Student: The target is the flagellar protein FlgN from Bacillales: MTQQSIKTILQQQIKLHKSLLELAKRKTAVIKENDIEQLNQLIKDEQKHIQAIGALETKRQQLQANEDFQSEKEELLQVIIELKSVNELNQDLLTQSMQLVSLNLDLLMPQPDSINYSKESEDDQPVRSMFDSQA

The starting minibinder is: QPPSEEEARKEIKKIFKKFKKIRKKAKKAAKKAEKKGGKSASKYLKIIIKSLAILIEYMLYYLIYFALIGDDKEKQ

The predicted pose of the binder on its target:
């Protein structure tokens, strides 16, 4: 049975966050390419990293400090800041992708009755066939 | 420069609120795509929702770091 120090756990956290940062950077390219299958695999890999990070944090909380770990805290913070920046970009790109998909659906599957840009209650009306025949 | 704990909590709240709005819109768009027969579009929108949910889990890492800072300051 091996007892881990807080310093050792933070070194492992740094490694996991750096790996997660690399996944996040690959995710940017995958989103731009619209590669649905790679995006889904990246998401699964990210979830595994997050689970490992959570487990390490649980272990850290059970330990008492017996060494200085200020260097590890600073390094972990720098990785987290960069990771946040990349994930904010990915969130914006995913939001843009969602908007483009919604637009393409409207263009590729036109409404059967008429073009009504400012009135969006048609989805709430179950009797569309009555209005579709009048267009 | 790292944010203060108060600034971090505020930012987490803001991101969670933004995520709720985006998730709601994505769910509506996915339902609309299925009704129109756009299965590929619906599948992609569902993957987008999963990807956005991971952002909330990332914000847990801010909380981990701020717990580390709090522990040091209270013990010193």
């Amino acid at each position: 049975m091996t007892q881990q120090s807080i310093k050792t756990i933070l070194q492992q956290q740094i490694k996991l966050h750096k790996s997660l940062l690399e996944l996040a950077k690959r995710k940017t390219a995958v989103i731009k390419e619209n590669d649905i299958e790679q995006l889904n695999q990246l998401i699964k890999d990210e979830q595994k990293h997050i689970q490992a990070i959570g487990a390490l944090e649980t272990k850290r909380q059970q330990l008492q400090a017996n060494e200085d770990f200020q260097s590890e805290k600073e390094e972990l913070l720098q990785v987290i800041i960069e990771l946040k920046s990349v994930n904010e970009l990915n969130q914006d790109l995913l939001t843009q992708s969602m908007q483009l998909v919604s637009l393409n659906l409207d263009l590729l599957m036109p409404q059967p009755d008429s073009i009504n840009y400012s009135k969006e209650s048609e989805d709430d009306q179950p009797v569309r066939s009555m209005f579709d025949s009048q267009a | 420069q790292p944010p203060s704990e108060e600034e971090a909590r505020k930012e987490i709240k803001k991101i969670f609120k933004k995520f709720k709005k985006i998730r709601k819109k994505a769910k509506k768009a996915a339902k609309k795509a299925e009704k129109k027969g756009g299965k590929s579009a619906s599948k992609y929108l569902k993957i987008i929702i999963k990807s956005l949910a991971i952002l909330i889990e990332y914000m847990l890492y801010y909380l981990i770091y701020f717990a580390l800072i709090g522990d040091d300051k209270e013990k010193q």

Tutor: All structures here are modelled, so every effect on binding is a prediction, not a measurement.

Student: Would Leu55Phe make the binder better?

Tutor: Probably not; predicted binding looks unchanged. Leu55, in the binder's second helix, lies against target Asn87 and Gln91. Phenylalanine keeps both and reaches Asn90, but extra hydrophobic bulk seems to earn little among these polar amides. Leucine stays.

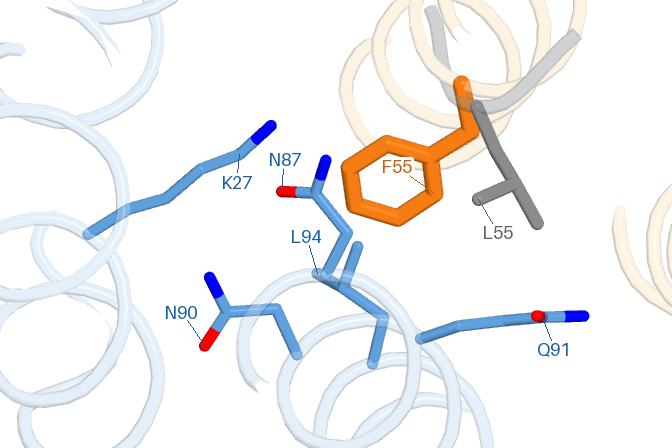
Leu55Phe near target Asn87, Asn90 and Gln91, with the old side chain gray, the new one orange and target residues blue. Throughout, dashed lines are the polar contacts of just the one model drawn; the text counts only contacts that most of the models share.

Student: How does Leu52Phe/Tyr65Ile/Leu68Phe look for binding?

Tutor: Promising: predicted binding improves, and this becomes the baseline. All three sit in the second helix. Phe52 keeps target Gln91 and Leu94 and adds Thr95. Ile65 trades target Leu77 for Glu57 and Ile80. Phe68 retains target Leu10 and Arg60 while reaching Phe69 and Lys73, plausibly filling that site better. The pose also shifts, so no single substitution gets the credit.

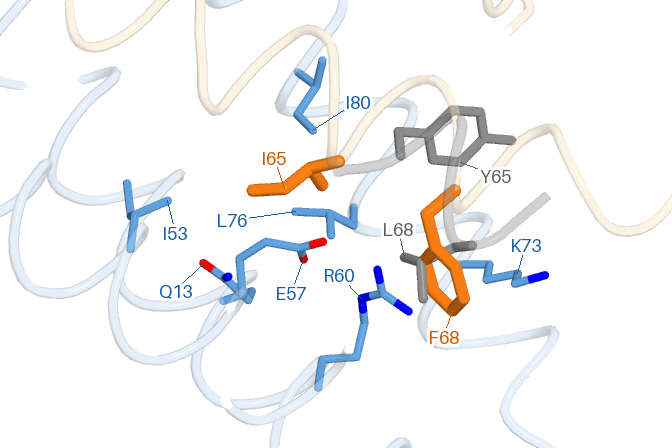
Leu68Phe and Tyr65Ile, with target Glu57, Arg60, Lys73 and Ile80.

Student: With Tyr61Arg, would the binder hold the target more firmly?

Tutor: No, less firmly in the model, so tyrosine stays. Its ring rests on target Ile50 and Gly54, whereas arginine keeps only Ile50. Glycine leaves an open patch on a helix, which a flat ring probably covers better than a flexible, charged chain.

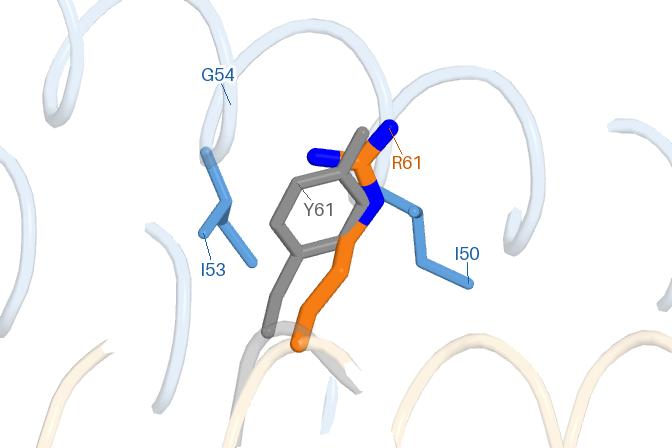
Tyr61Arg beside target Ile50, Ile53 and Gly54.

Student: Should Lys36Ala/Tyr44Phe be considered a gain-of-binding variant?

Tutor: Yes, it is predicted to gain binding, and both substitutions carry forward. Binder residue 36, in the first helix, touches target Met109 either way; its salt bridge to Asp106 is already absent in the baseline. Phe44 gives up tyrosine's hydrogen bond to target Asn34, keeps Ile36 and Val101, and adds Leu39 and Ser97. Closer nonpolar packing may help, but the two effects cannot be separated.

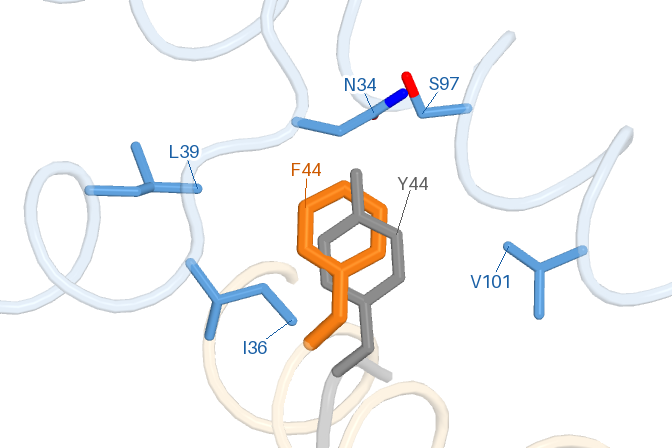
Tyr44Phe among target Asn34, Ile36, Leu39, Ser97 and Val101.

Student: Is the binder better or worse than the baseline after Phe68Met?

Tutor: It is predicted to bind worse, so phenylalanine stays. The ring touches target Ile6, Leu10, Arg60, Phe69 and Lys73, while methionine retains only Arg60. Being hydrophobic is apparently not enough here; the ring's breadth seems to matter.

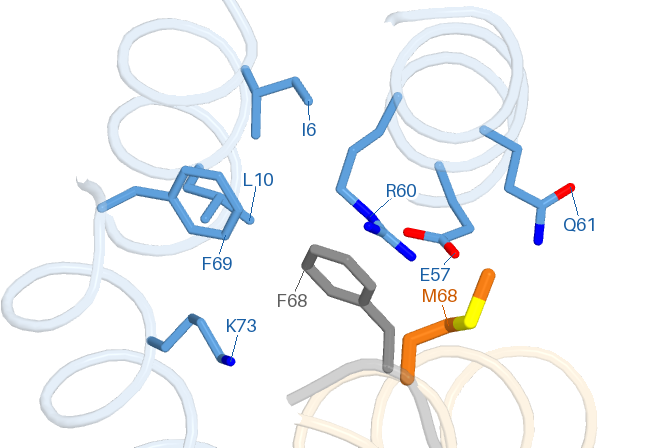
Phe68Met amid target Ile6, Leu10, Arg60, Phe69 and Lys73.

Student: Would Ala41Arg/Ile64Ala/Ile65Ala tighten or loosen the grip on the target?

Tutor: Loosen it greatly, by prediction, and none is kept. Arg41 leans on target Val101, which alanine only grazes. Both isoleucines lie against target Glu57; Ala64 still does, but Ala65 only brushes Glu57 and Ile80. Binder Phe66 and Ile69 also lose target Ile80 and Leu76, respectively. Thinner packing at this end of the helix is a plausible cause, though arginine could contribute.

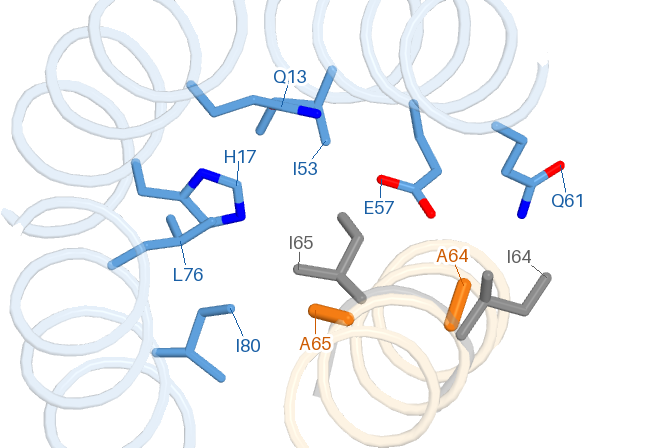
Ile65Ala and Ile64Ala near target Glu57 and Ile80.

Student: Would Phe44Thr/Ile69Asp improve the binder?

Tutor: Probably not; predicted binding looks far worse, and the baseline stands. Phe44 covers target Ile36, Leu39, Ser97 and Val101, and Ile69 meets Lys73, Leu76 and Leu77. The variant has no reliable docked arrangement, so its contacts are unknown. Putting small polar groups on widely separated, largely hydrophobic patches may undermine both, but either substitution could dominate.

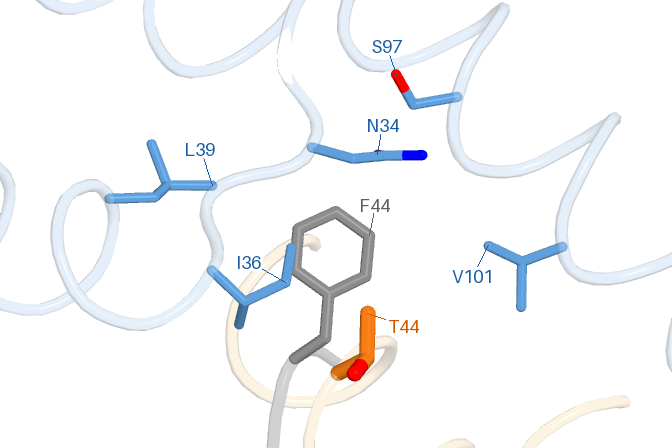
Phe44Thr with target Ile36, Leu39, Ser97 and Val101.

Student: What is the outlook for Phe68Arg?

Tutor: Poor; predicted binding deteriorates sharply, and it is dropped. Arginine forms a salt bridge with target Glu57 and touches Gln61, but abandons the ring's site around Ile6, Leu10 and Phe69, and the pose shifts. An ion pair apparently cannot replace that nonpolar packing, consistent with the methionine result.

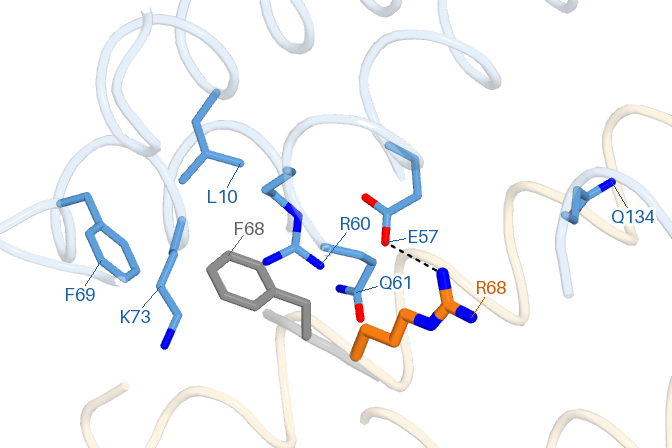
Phe68Arg with target Leu10, Glu57, Arg60, Gln61 and Phe69.

Student: Would Phe66Val give a firmer hold?

Tutor: Yes, a firmer one in the model, and it joins the baseline. Phe66 touches target Leu77 and Ile80, whereas valine has no consistent partner. Elsewhere, binder Phe68 gains a backbone hydrogen bond with target Lys73, and binder Glu11 and Ala26 settle against target Lys84 and Met98, respectively. Removing bulk may let the helices seat better, but the local contacts do not explain the gain.

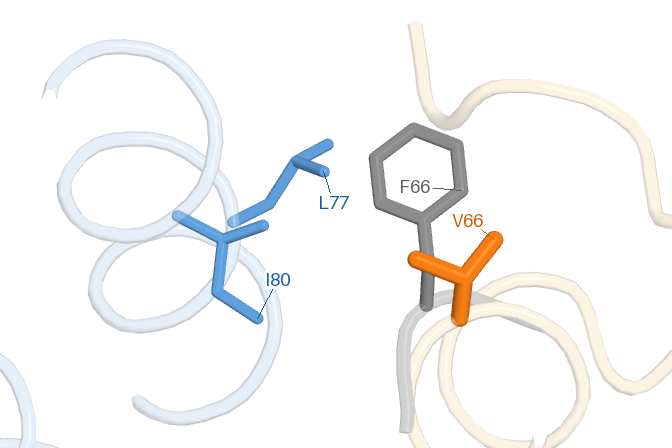
Phe66Val beside target Leu77 and Ile80.

Student: Does Ala41Gly count as a gain-of-binding variant?

Tutor: No, it is predicted to lose binding, so alanine stays. Its faint touch on target Val101 disappears, and binder Ala36 loses target Met109. Glycine favors helices less than alanine does, so it may loosen the start of the second helix.

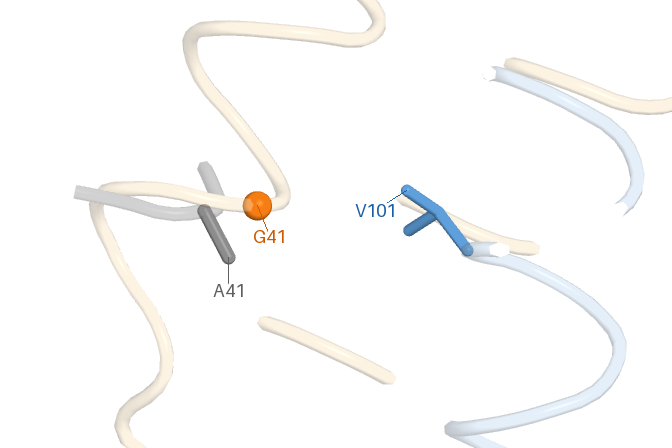
Ala41Gly beside target Val101.

Student: After Lys32Arg, is the binder better or worse than the baseline?

Tutor: It is predicted to bind about the same, and lysine stays. In the first helix, either residue touches target Leu105 and forms a salt bridge with Asp106. Arginine replaces packing against Met109 with hydrogen bonds to the backbone of Leu105 and Met109. These may merely replace bonds to water.

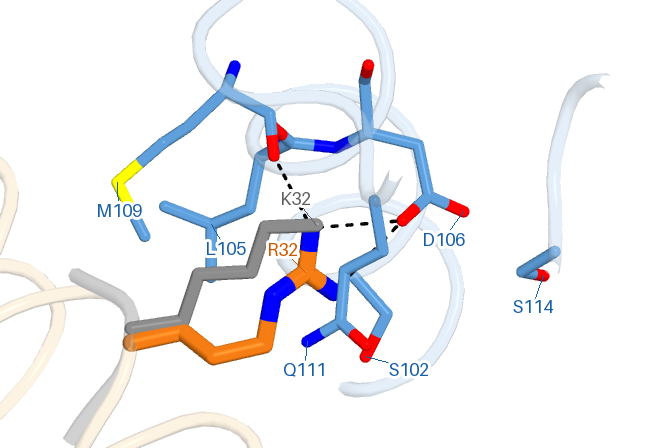
Lys32Arg near target Leu105, Asp106 and Met109.

Student: Would Leu55Asp tighten or loosen the grip?

Tutor: Tighten it, the model suggests, so aspartate enters the baseline. Leucine's packing against target Asn87 and Gln91 gives way to a hydrogen bond with Gln91. Binder Tyr62 also gains packing and a hydrogen bond with target Lys84. Given that phenylalanine brings no predicted benefit, this polar spot seems to prefer a hydrogen-bonding partner over bulk.

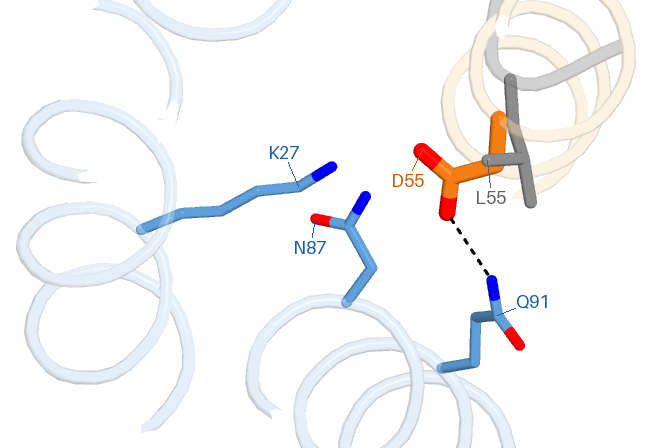
Leu55Asp with target Lys27, Asn87 and Gln91.

Student: Would Lys32Arg/Tyr62Gln make the binder better?

Tutor: Probably not; predicted binding looks worse, and neither is kept. Arg32 holds target Leu105 and Asp106 and swaps Met109 for Gln111. Gln62 keeps target Ile80 but loses tyrosine's packing and hydrogen bond with Lys84. The salt bridges from binder Glu11 and Lys18 to target Lys84 and Asp92 also vanish. Since Lys32Arg alone looks neutral on the previous baseline, Tyr62Gln is the likelier cause.

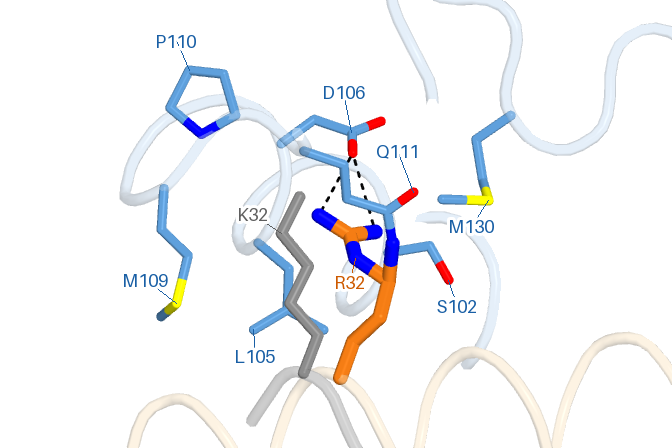
Lys32Arg with target Leu105, Asp106, Met109 and Gln111.

Student: How does Ile22Leu/Lys50Ala look?

Tutor: Unremarkable, with predicted binding unchanged, so the baseline stands. Leu22, in the first helix, meets target Thr95 and Met98 just as isoleucine does. Ala50 loses lysine's contact with target Ile43, which may be dispensable because binder Ser51 and Ile54 also cover that residue.

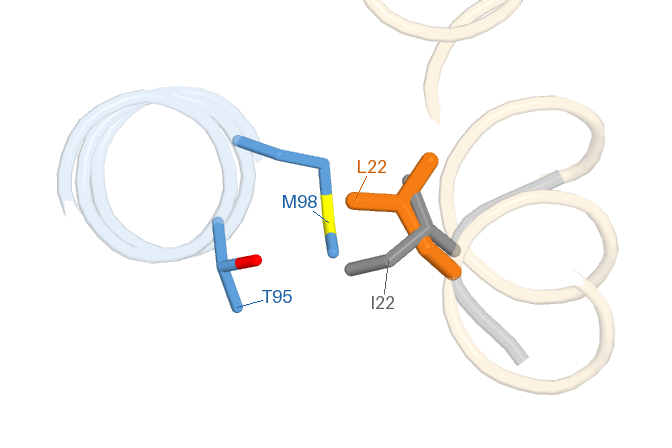
Ile22Leu against target Thr95 and Met98.

Student: With Arg23Ile/Phe44Lys/Gln76Asn, would the binder hold on more firmly?

Tutor: No, about as firmly as before in the model, and none is adopted. Binder positions 23 and 76 make no lasting target contact before or after. Lys44 keeps target Ile36, loses Leu39 and Val101, and hydrogen-bonds to Asn34 and Ser97. Its long chain and polar tip may compensate for the ring, so this position need not be aromatic.

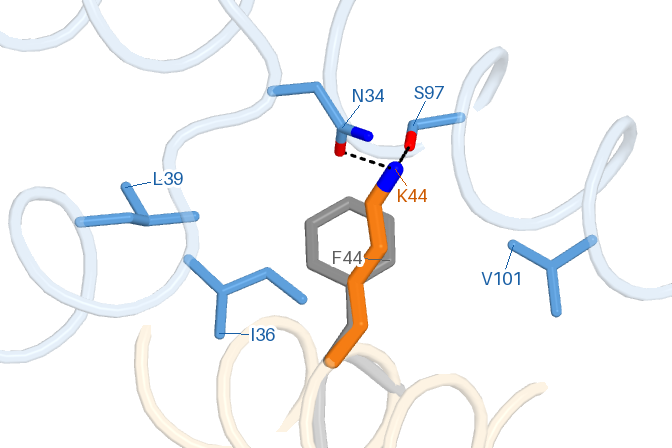
Phe44Lys among target Asn34, Ile36, Leu39, Ser97 and Val101.

Student: Should Tyr61Ile/Tyr62Gln be considered a gain-of-binding variant?

Tutor: No, it is predicted to lose binding, and both tyrosines stay. Ile61 keeps target Gly54 but loses Ile50, while Gln62 again keeps Ile80 and loses Lys84. The result fits the other replacements of these rings, though it cannot divide the loss between them.

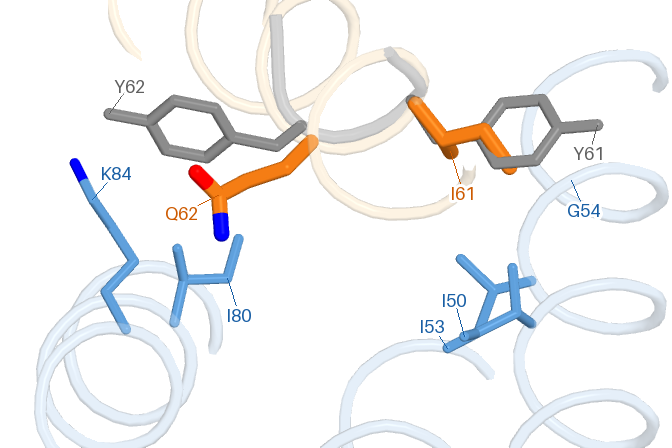
Tyr61Ile and Tyr62Gln with target Ile50, Gly54, Ile80 and Lys84.

Student: Which design comes out best?

Tutor: The one carrying Lys36Ala/Tyr44Phe/Leu52Phe/Leu55Asp/Tyr65Ile/Phe66Val/Leu68Phe. It is predicted to bind far better than the start, with a confidently modelled interface.

Its sequence is: QPPSEEEARKEIKKIFKKFKKIRKKAKKAAKKAEKAGGKSASKFLKIIIKSFAIDIEYMLYYLIIVAFIGDDKEKQ

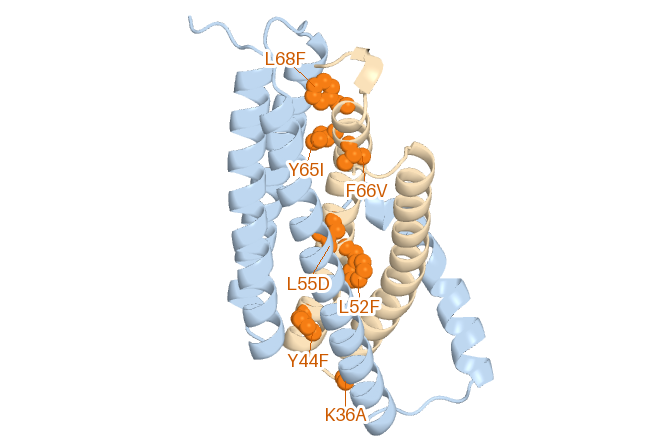
The final complex, with the target pale blue, the binder pale orange and side chains that differ from the start as orange spheres.

Student: What does this target want from a binder?

Tutor: The predictions favor a long helix with hydrophobic packing at both ends. The clearest preference is a broad ring at binder position 68, against target Ile6, Leu10 and Phe69, with Ile69 alongside on target Leu76 and Leu77. At the other end, binder Phe44 covers target Ile36, Leu39 and Val101, although lysine appears tolerable. Between them, the models favor Tyr61 over target Ile50 and Gly54, Tyr62 against target Ile80 and Lys84, and Asp55 hydrogen-bonding to target Gln91. The first helix adds packing on target Met98 and salt bridges to Lys84, Asp92 and Asp106.

The models prefer valine to phenylalanine at binder position 66, and disfavor methionine or arginine at 68, arginine at 61 and glycine at 41. With less certainty, because these come in combinations, they also argue against glutamine at 62, alanines at 64 and 65, and threonine at 44 paired with aspartate at 69.